User: The target is a bacterial head decoration protein, paired here with a 64-residue minibinder.

Target sequence: MTGPTVTPFTETWHAWGFVIWEPSDGMVTRSQITLAAGYGTITAGTVLGALLTGTGSVVALGTNTGNGTFGAITVGSQAALGNYSVIFEAPTEYVVLGPNGQEVGHGVTGAAFNAGGLGFTITAGGTAFVAGDSFALTVVGTEQYAPYDPTQNNGLQNACAILGSGYKNTASAAQLAAAIVRGPCRVNVGELVWGANVTTTPQQNAAIAALSALGIQAS

Starting binder: SNYLLMPPKNKEELESMETYTVKYYDGTEKEIPKSDIESMQLDDDGETVFLKTKSGENILAFLR

Predicted structure:
Amino acid sequence: MTGPTVTPFTETWHAWGFVIWEPSDGMVTRSQITLAAGYGTITAGTVLGALLTGTGSVVALGTNTGNGTFGAITVGSQAALGNYSVIFEAPTEYVVLGPNGQEVGHGVTGAAFNAGGLGFTITAGGTAFVAGDSFALTVVGTEQYAPYDPTQNNGLQNACAILGSGYKNTASAAQLAAAIVRGPCRVNVGELVWGANVTTTPQQNAAIAALSALGIQAS
Amino acid sequence: SNYLLMPPKNKEELESMETYTVKYYDGTEKEIPKSDIESMQLDDDGETVFLKTKSGENILAFLR
């Protein structure tokens, strides 16, 4: 926690100034984040939501016969994170199993697969697939952060972090920053900064409750 | 987060160090040679440095 300041005219927002208490100099509570482009200037204390963007990668099982390949893998917000199995049942037909083993969908080579938030096309190679050929498809979350916005449905409606960095200009590019992303910690509720679409006390209270669920206590 | 133990007072001293003692979130500590560091970026708070290793690890340093 920083001490009192006598220079309000130069900086009214101070990096980490909203933090009342946190353990281990922030090593438990802080993380590097990426602030998404297009949200203008963001200052310390801004309550953030996360735009969840998934990325997928694929590895062929070493015993596969077929040599067909994946095109680009798209991951929507509804896709579960984790390891999927793509298992051929015939030379052109496959099933996709989710991280919990549940069937996500079926597909055919050459046609787009679109189910469970995943999109891709498997293109046949010179050697045909056989039943049992498989791929491990790994889906990880890539998060970019922006001001909490309760009017959205893209993840920003869920408060999940507080910007610690003092000043970030996101107008034309994403920015690296540091944030409080988990507790245990206590923050000064009066130093939280709200985005323009946070216009009511219930919206602020919803964000505070969401932060409290992460162990970030605003008081 | 993975973070630097015993950070120096400024980025210049940080850049001059030959090894970095890193405490990982699982509690383990390793010394990372400077040759394994790909980049260092000072945050606009003047006190947080983002280190990235050549293997892709992210390490936070809080300058004293």

What is the site like?

Expert: It spans the target's strand residues R30 to Q32 and L176 to A178, helical M27, and loops bearing W16 and S165 to K168. All structures and binding outcomes here are computed estimates, and none has been measured. Each design is compared with the reference, the best one so far.

User: Binder loop residue D44 hydrogen-bonds to the backbone of target G166 and Y167 and lies against Y167 and K168. Strand residue F50 rests on target Q32 and L176 to A178. What does D44Y with F50I do to affinity?

Expert: It sharply reduces predicted affinity, leaving no reliable pose. Tyrosine may crowd the loop, or isoleucine may cover too little of the target's strands.

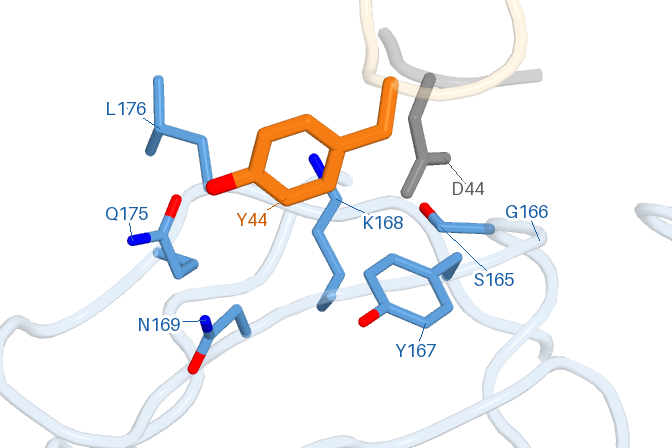
D44Y overlaid on the reference pose near target G166 to K168, with the old side chain gray, the new one orange and target residues blue. Each close-up shows one of several predicted models, with close polar atoms joined by dashes; the text counts only contacts that most of the models share.

User: Binder D43 hydrogen-bonds to target S165 and forms a salt bridge with K168, while L60 touches target S31. Would D43N with L60A be a step backward?

Expert: Yes, predicted binding worsens greatly, and the placement becomes uncertain. Asparagine gives up the charge and alanine most of the nonpolar bulk; either could matter.

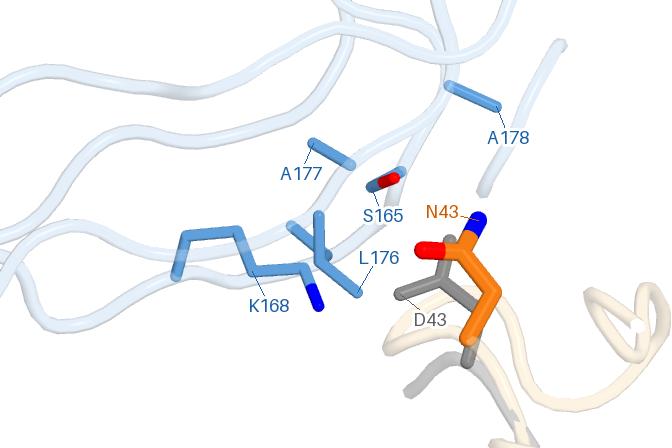
D43N overlaid on the reference pose near target S165 and K168.

User: Does F50N alone cost us anything, given that ring's place on the target's strands?

Expert: Yes, much of the predicted binding is lost, along with any dependable pose. The patch around L176 to A178 probably needs a broad nonpolar cover that asparagine cannot supply.

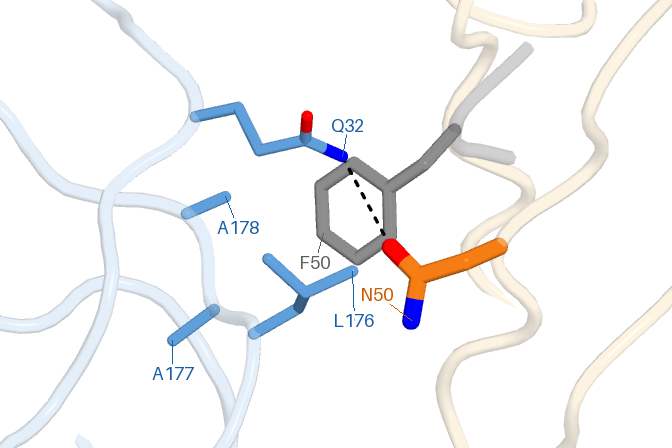
F50N beside target Q32 and L176 to A178.

User: Which direction does binding move with D44N alone, at the residue bonded to the target's loop backbone?

Expert: Upward, in the prediction. N44 keeps the hydrogen bonds to G166 and Y167 and now nestles against G166, though binder D45 loses touch with target A15. A neutral amide may be easier to bury between two aspartates. This becomes the reference.

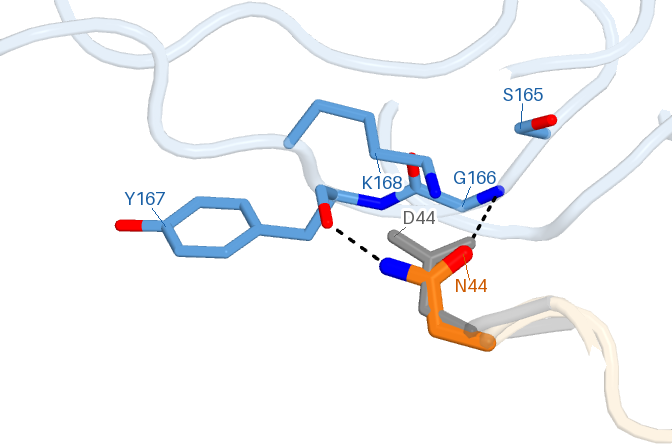
D44N beside target S165 to K168.

User: In that reference's loop, D45 hydrogen-bonds to target W16 and E47 forms a salt bridge with target R30. What is the expected outcome of D45T with E47Q?

Expert: Probably much diminished binding, with no trustworthy pose. Both carboxylates disappear together, so shedding charge in this loop is not a general recipe.

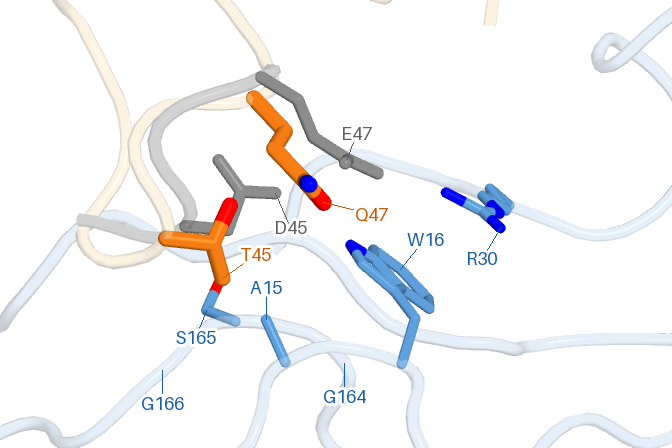
D45T and E47Q overlaid on the reference pose near target W16 and R30.

User: Binder Y25 sits in a loop with no lasting target contact. What does Y25F do to affinity?

Expert: It leaves predicted affinity about where it is. F25 makes no lasting contact either, so the hydroxyl seems dispensable. The reference keeps Y25.

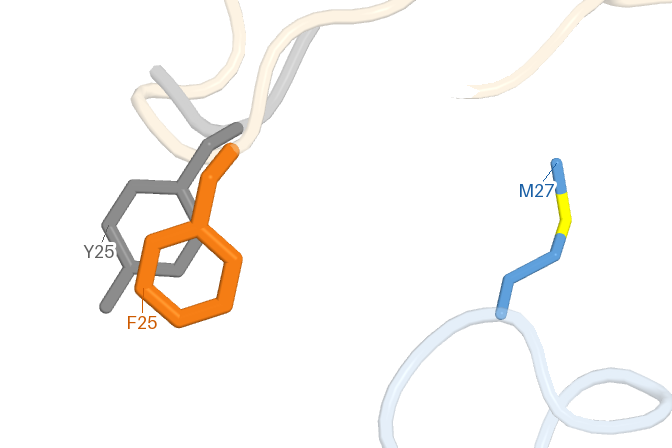
Y25F with target M27.

User: Binder D43 holds target S165 and K168, and N44 holds the neighboring backbone. Would D43A with N44E be a step backward?

Expert: Yes, a long one in the prediction, with no settled pose. Moving the charge along by one residue apparently cannot replace those bonds, and glutamate may be too long for the backbone site.

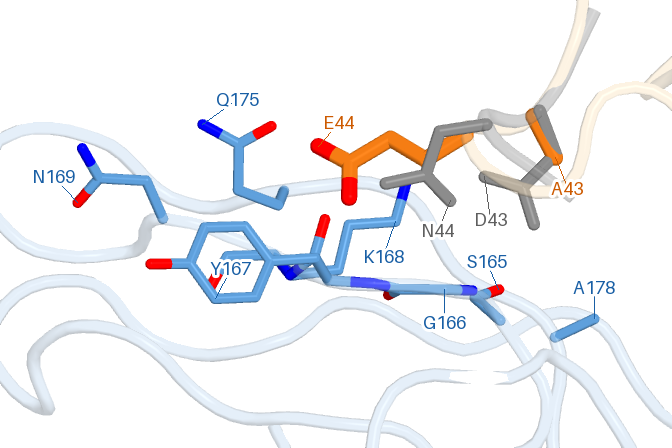
D43A and N44E overlaid on the reference pose near target S165 to K168.

User: Binder Y3, in the N-terminal loop, lies on target G26 and M27, and E47 pairs with R30. Does Y3R with E47D cost us anything?

Expert: Yes, predicted binding falls steeply and the pose is unreliable. Arginine brings positive charge near R30, while aspartate may not reach it.

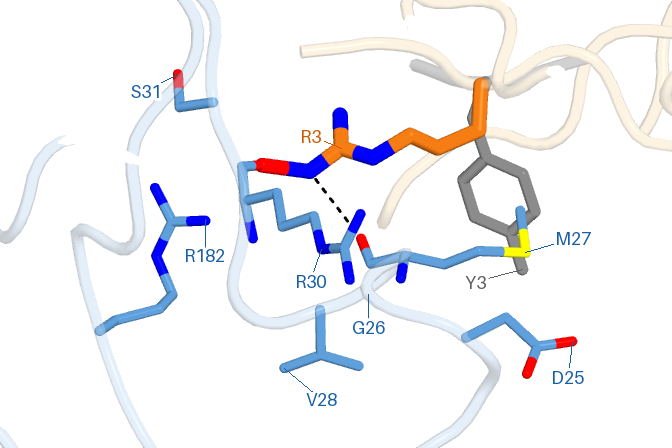
Y3R near target G26, M27 and R30.

User: Binder strand residue F62 leans on the same R30 that E47 pairs with. Which direction does binding move with E47D and F62V?

Expert: Downward, by prediction. D47 has no persistent target contact, and V62 only grazes M27 and R30. Both side chains seem too short, though their shares of the loss are unclear.

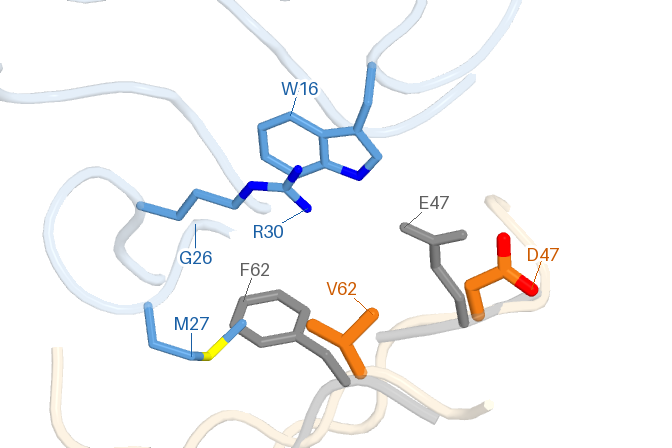
E47D and F62V near target W16, M27 and R30.

User: Binder loop residue S55 has no regular target contact. What is the expected outcome of S55K together with F62K, replacing the ring on R30?

Expert: Probably improved binding. K55 has no regular contact either, K62 sits close to the like-charged R30, and binder L60 now rests on R30. These contacts do not readily explain the gain. Both lysines enter the reference.

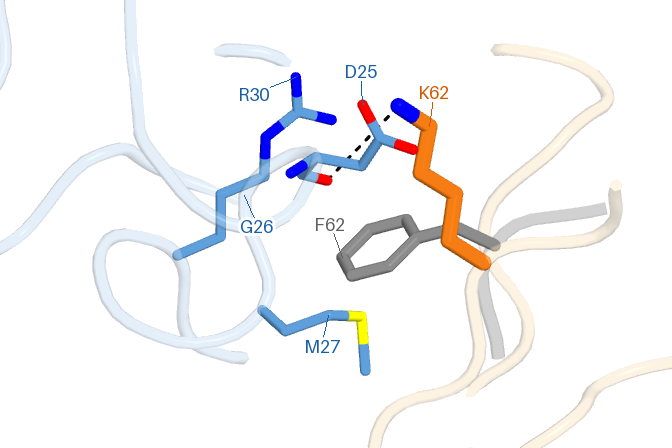
F62K near target D25, M27 and R30.

User: Binder S1 hydrogen-bonds to the backbone of target R30 and touches S31, while E47 pairs with R30's side chain. What do S1L and E47P do to affinity?

Expert: They greatly reduce predicted affinity. L1 only brushes R30 and S31, and P47 lies against W16. Binder T48 gains a hydrogen bond to W16, but D45 loses its own, and N44 no longer nestles against G166. Losing the polar hold on R30 while reshaping the loop is a plausible cause.

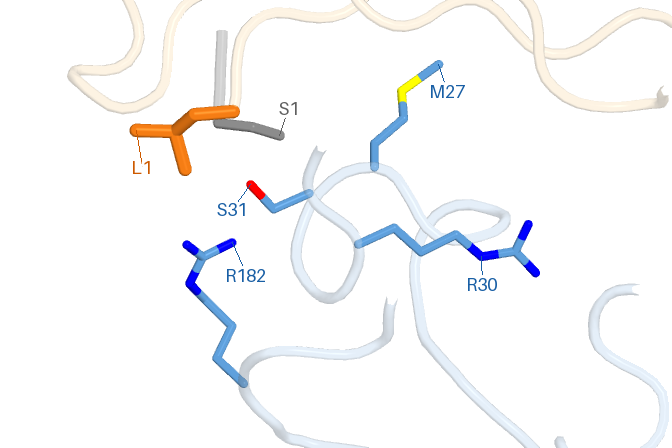
S1L near target R30 and S31.

User: Binder Y3 covers target M27, and L60 rests on R30. Would Y3M with L60V be a step backward?

Expert: Yes, predicted binding worsens considerably. M3 still meets M27, but V60 leaves R30 and only skims Q32. Binder E47 gains a hydrogen bond to W16, which apparently cannot offset the smaller side chains.

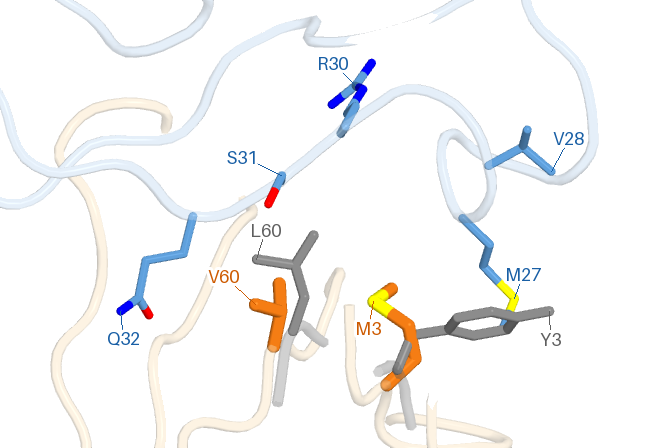
Y3M and L60V near target M27 and R30 to Q32.

User: Binder strand residue T48 lightly touches target W16 and A178. Does T48F cost us anything when L60, on R30, also changes through L60Y?

Expert: Yes, a great deal of predicted binding is lost, and no convincing pose emerges. Either ring may be too bulky for its place.

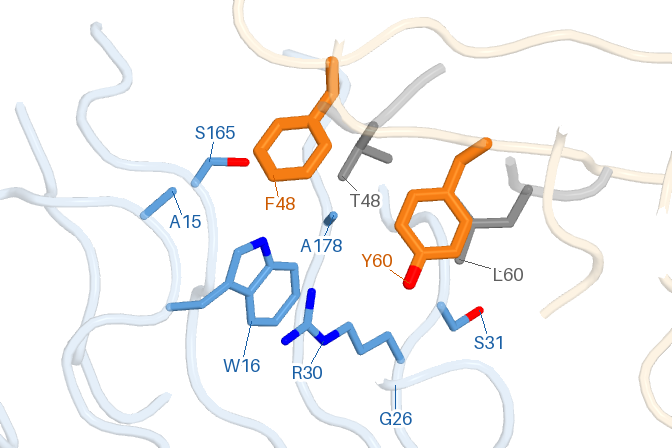
T48F and L60Y near target W16, R30, S31 and A178.

User: Which direction does binding move with E47H and F50Y, changing the partner of R30 and the ring over L176 to A178?

Expert: Far downward in the prediction, with the placement in doubt. Histidine lacks the negative charge, and tyrosine may push a hydroxyl into a largely nonpolar patch.

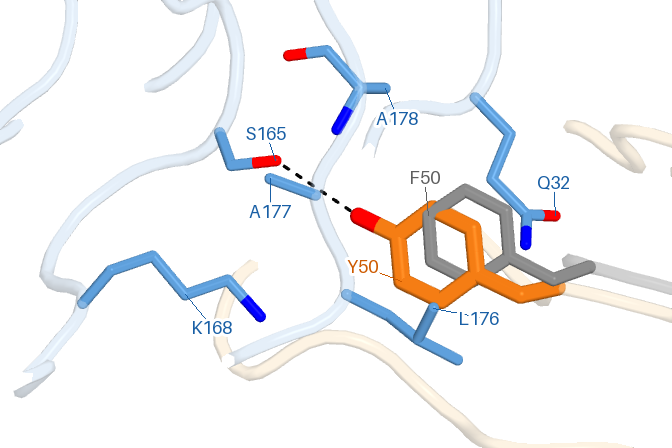
F50Y beside target Q32 and L176 to A178.

User: Binder strand residue Q41 just reaches target L176. What is the expected outcome of Q41Y with E47F, again replacing R30's partner?

Expert: Probably much diminished binding. Y41 lies on L176 and hydrogen-bonds to its backbone and to K168, F47 meets W16, and binder K62 pairs with target D25. However, position 47's salt bridge is gone, binder F50 leaves L176, and binder N58 leaves Q32. The new contacts may displace more valuable ones.

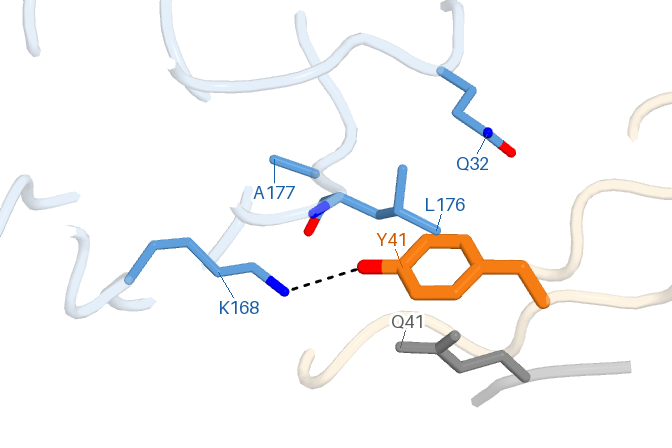
Q41Y near target K168 and L176.

User: What do T48K and L60F do to affinity, replacing the light touch on W16 and A178 and the leucine on R30?

Expert: They reduce predicted affinity sharply, and no credible pose remains. Lysine adds charge to a site already bearing R30 and K168, and a ring at 60 may again crowd it.

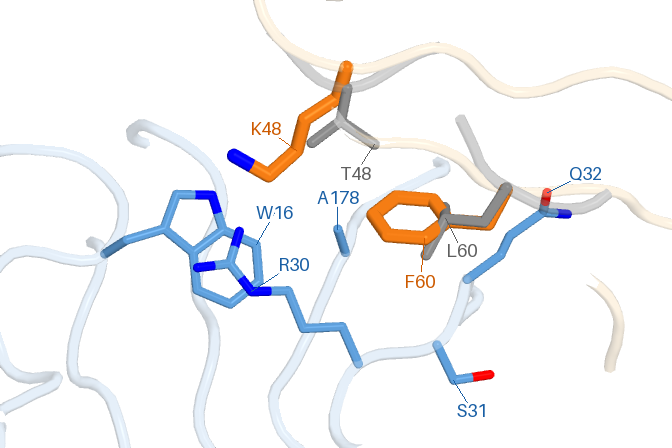
T48K and L60F overlaid on the reference pose near target W16, R30 and A178.

User: Binder Y3 lies on target M27, while strand residue Y24 has no sustained target contact. Would Y3W with Y24F be a step backward?

Expert: No, a predicted step forward. W3 spreads across G26, M27 and R30 and hydrogen-bonds to M27's backbone. Binder K62 gains a salt bridge with target D25, L60 leaves R30, and F24 has no sustained contact. The broad indole is a plausible cause, but it is not tested alone. Both substitutions join the reference.

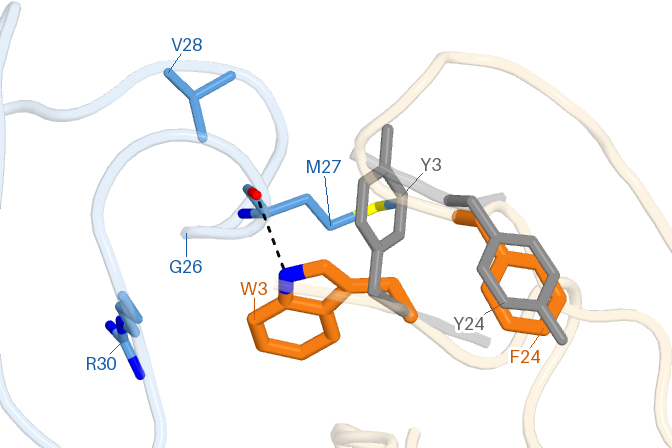
Y3W and Y24F with target G26, M27 and R30.

User: Binder Y25 makes no stable target contact, while D45 lies against target W16 and hydrogen-bonds to it. Does Y25E with D45W cost us anything?

Expert: Yes, predicted binding drops heavily, with no secure pose. Tryptophan may overfill the space beside W16, or losing the ring at 25 may unsettle the binder's fold.

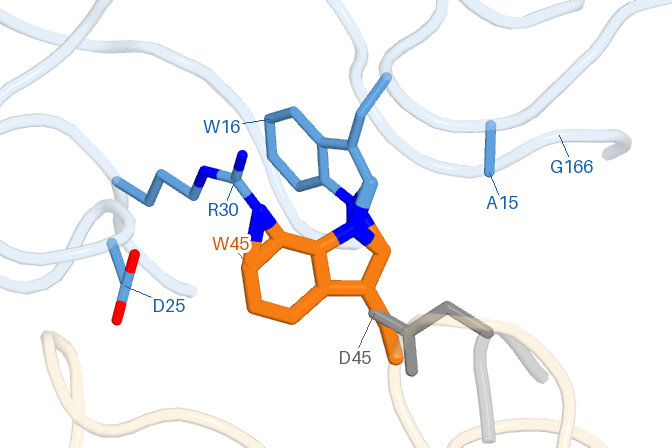
D45W near target A15, W16 and R30.

User: Which design comes out best overall?

Expert: The one carrying Y3W, Y24F, D44N, S55K and F62K. It has a confidently modelled interface and far better predicted binding than the start.

Final sequence: SNWLLMPPKNKEELESMETYTVKFYDGTEKEIPKSDIESMQLDNDGETVFLKTKKGENILAKLR

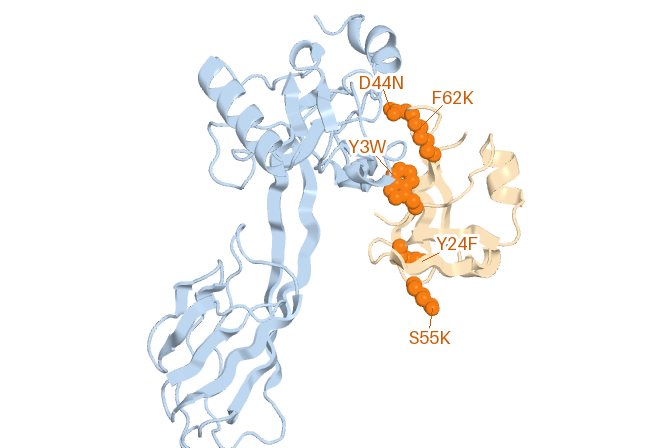
The final complex, with the target pale blue, the binder pale orange and side chains that differ from the start as orange spheres.

User: What does this target want from a binder?

Expert: The predictions favor phenylalanine at binder position 50, covering target Q32 and L176 to A178, and neutral asparagine at 44, bonded to the G166 and Y167 backbone. Those preferences have support from single substitutions.

The rest comes from paired changes and is less certain. The predictions favor acidic side chains around N44: D43 for target S165 and K168, D45 for W16, and the longer E47 for R30. They also favor a broad tryptophan at 3 over M27, a small polar S1 at R30's backbone, and a medium-sized L60 by S31. Lysine suits 62, where it can reach target D25, and N58 stays against Q32.

They disfavor a small polar residue at 50, shortening or neutralizing E47, resizing L60, and adding bulk at 44, 45 or 48, even where a new contact looks within reach.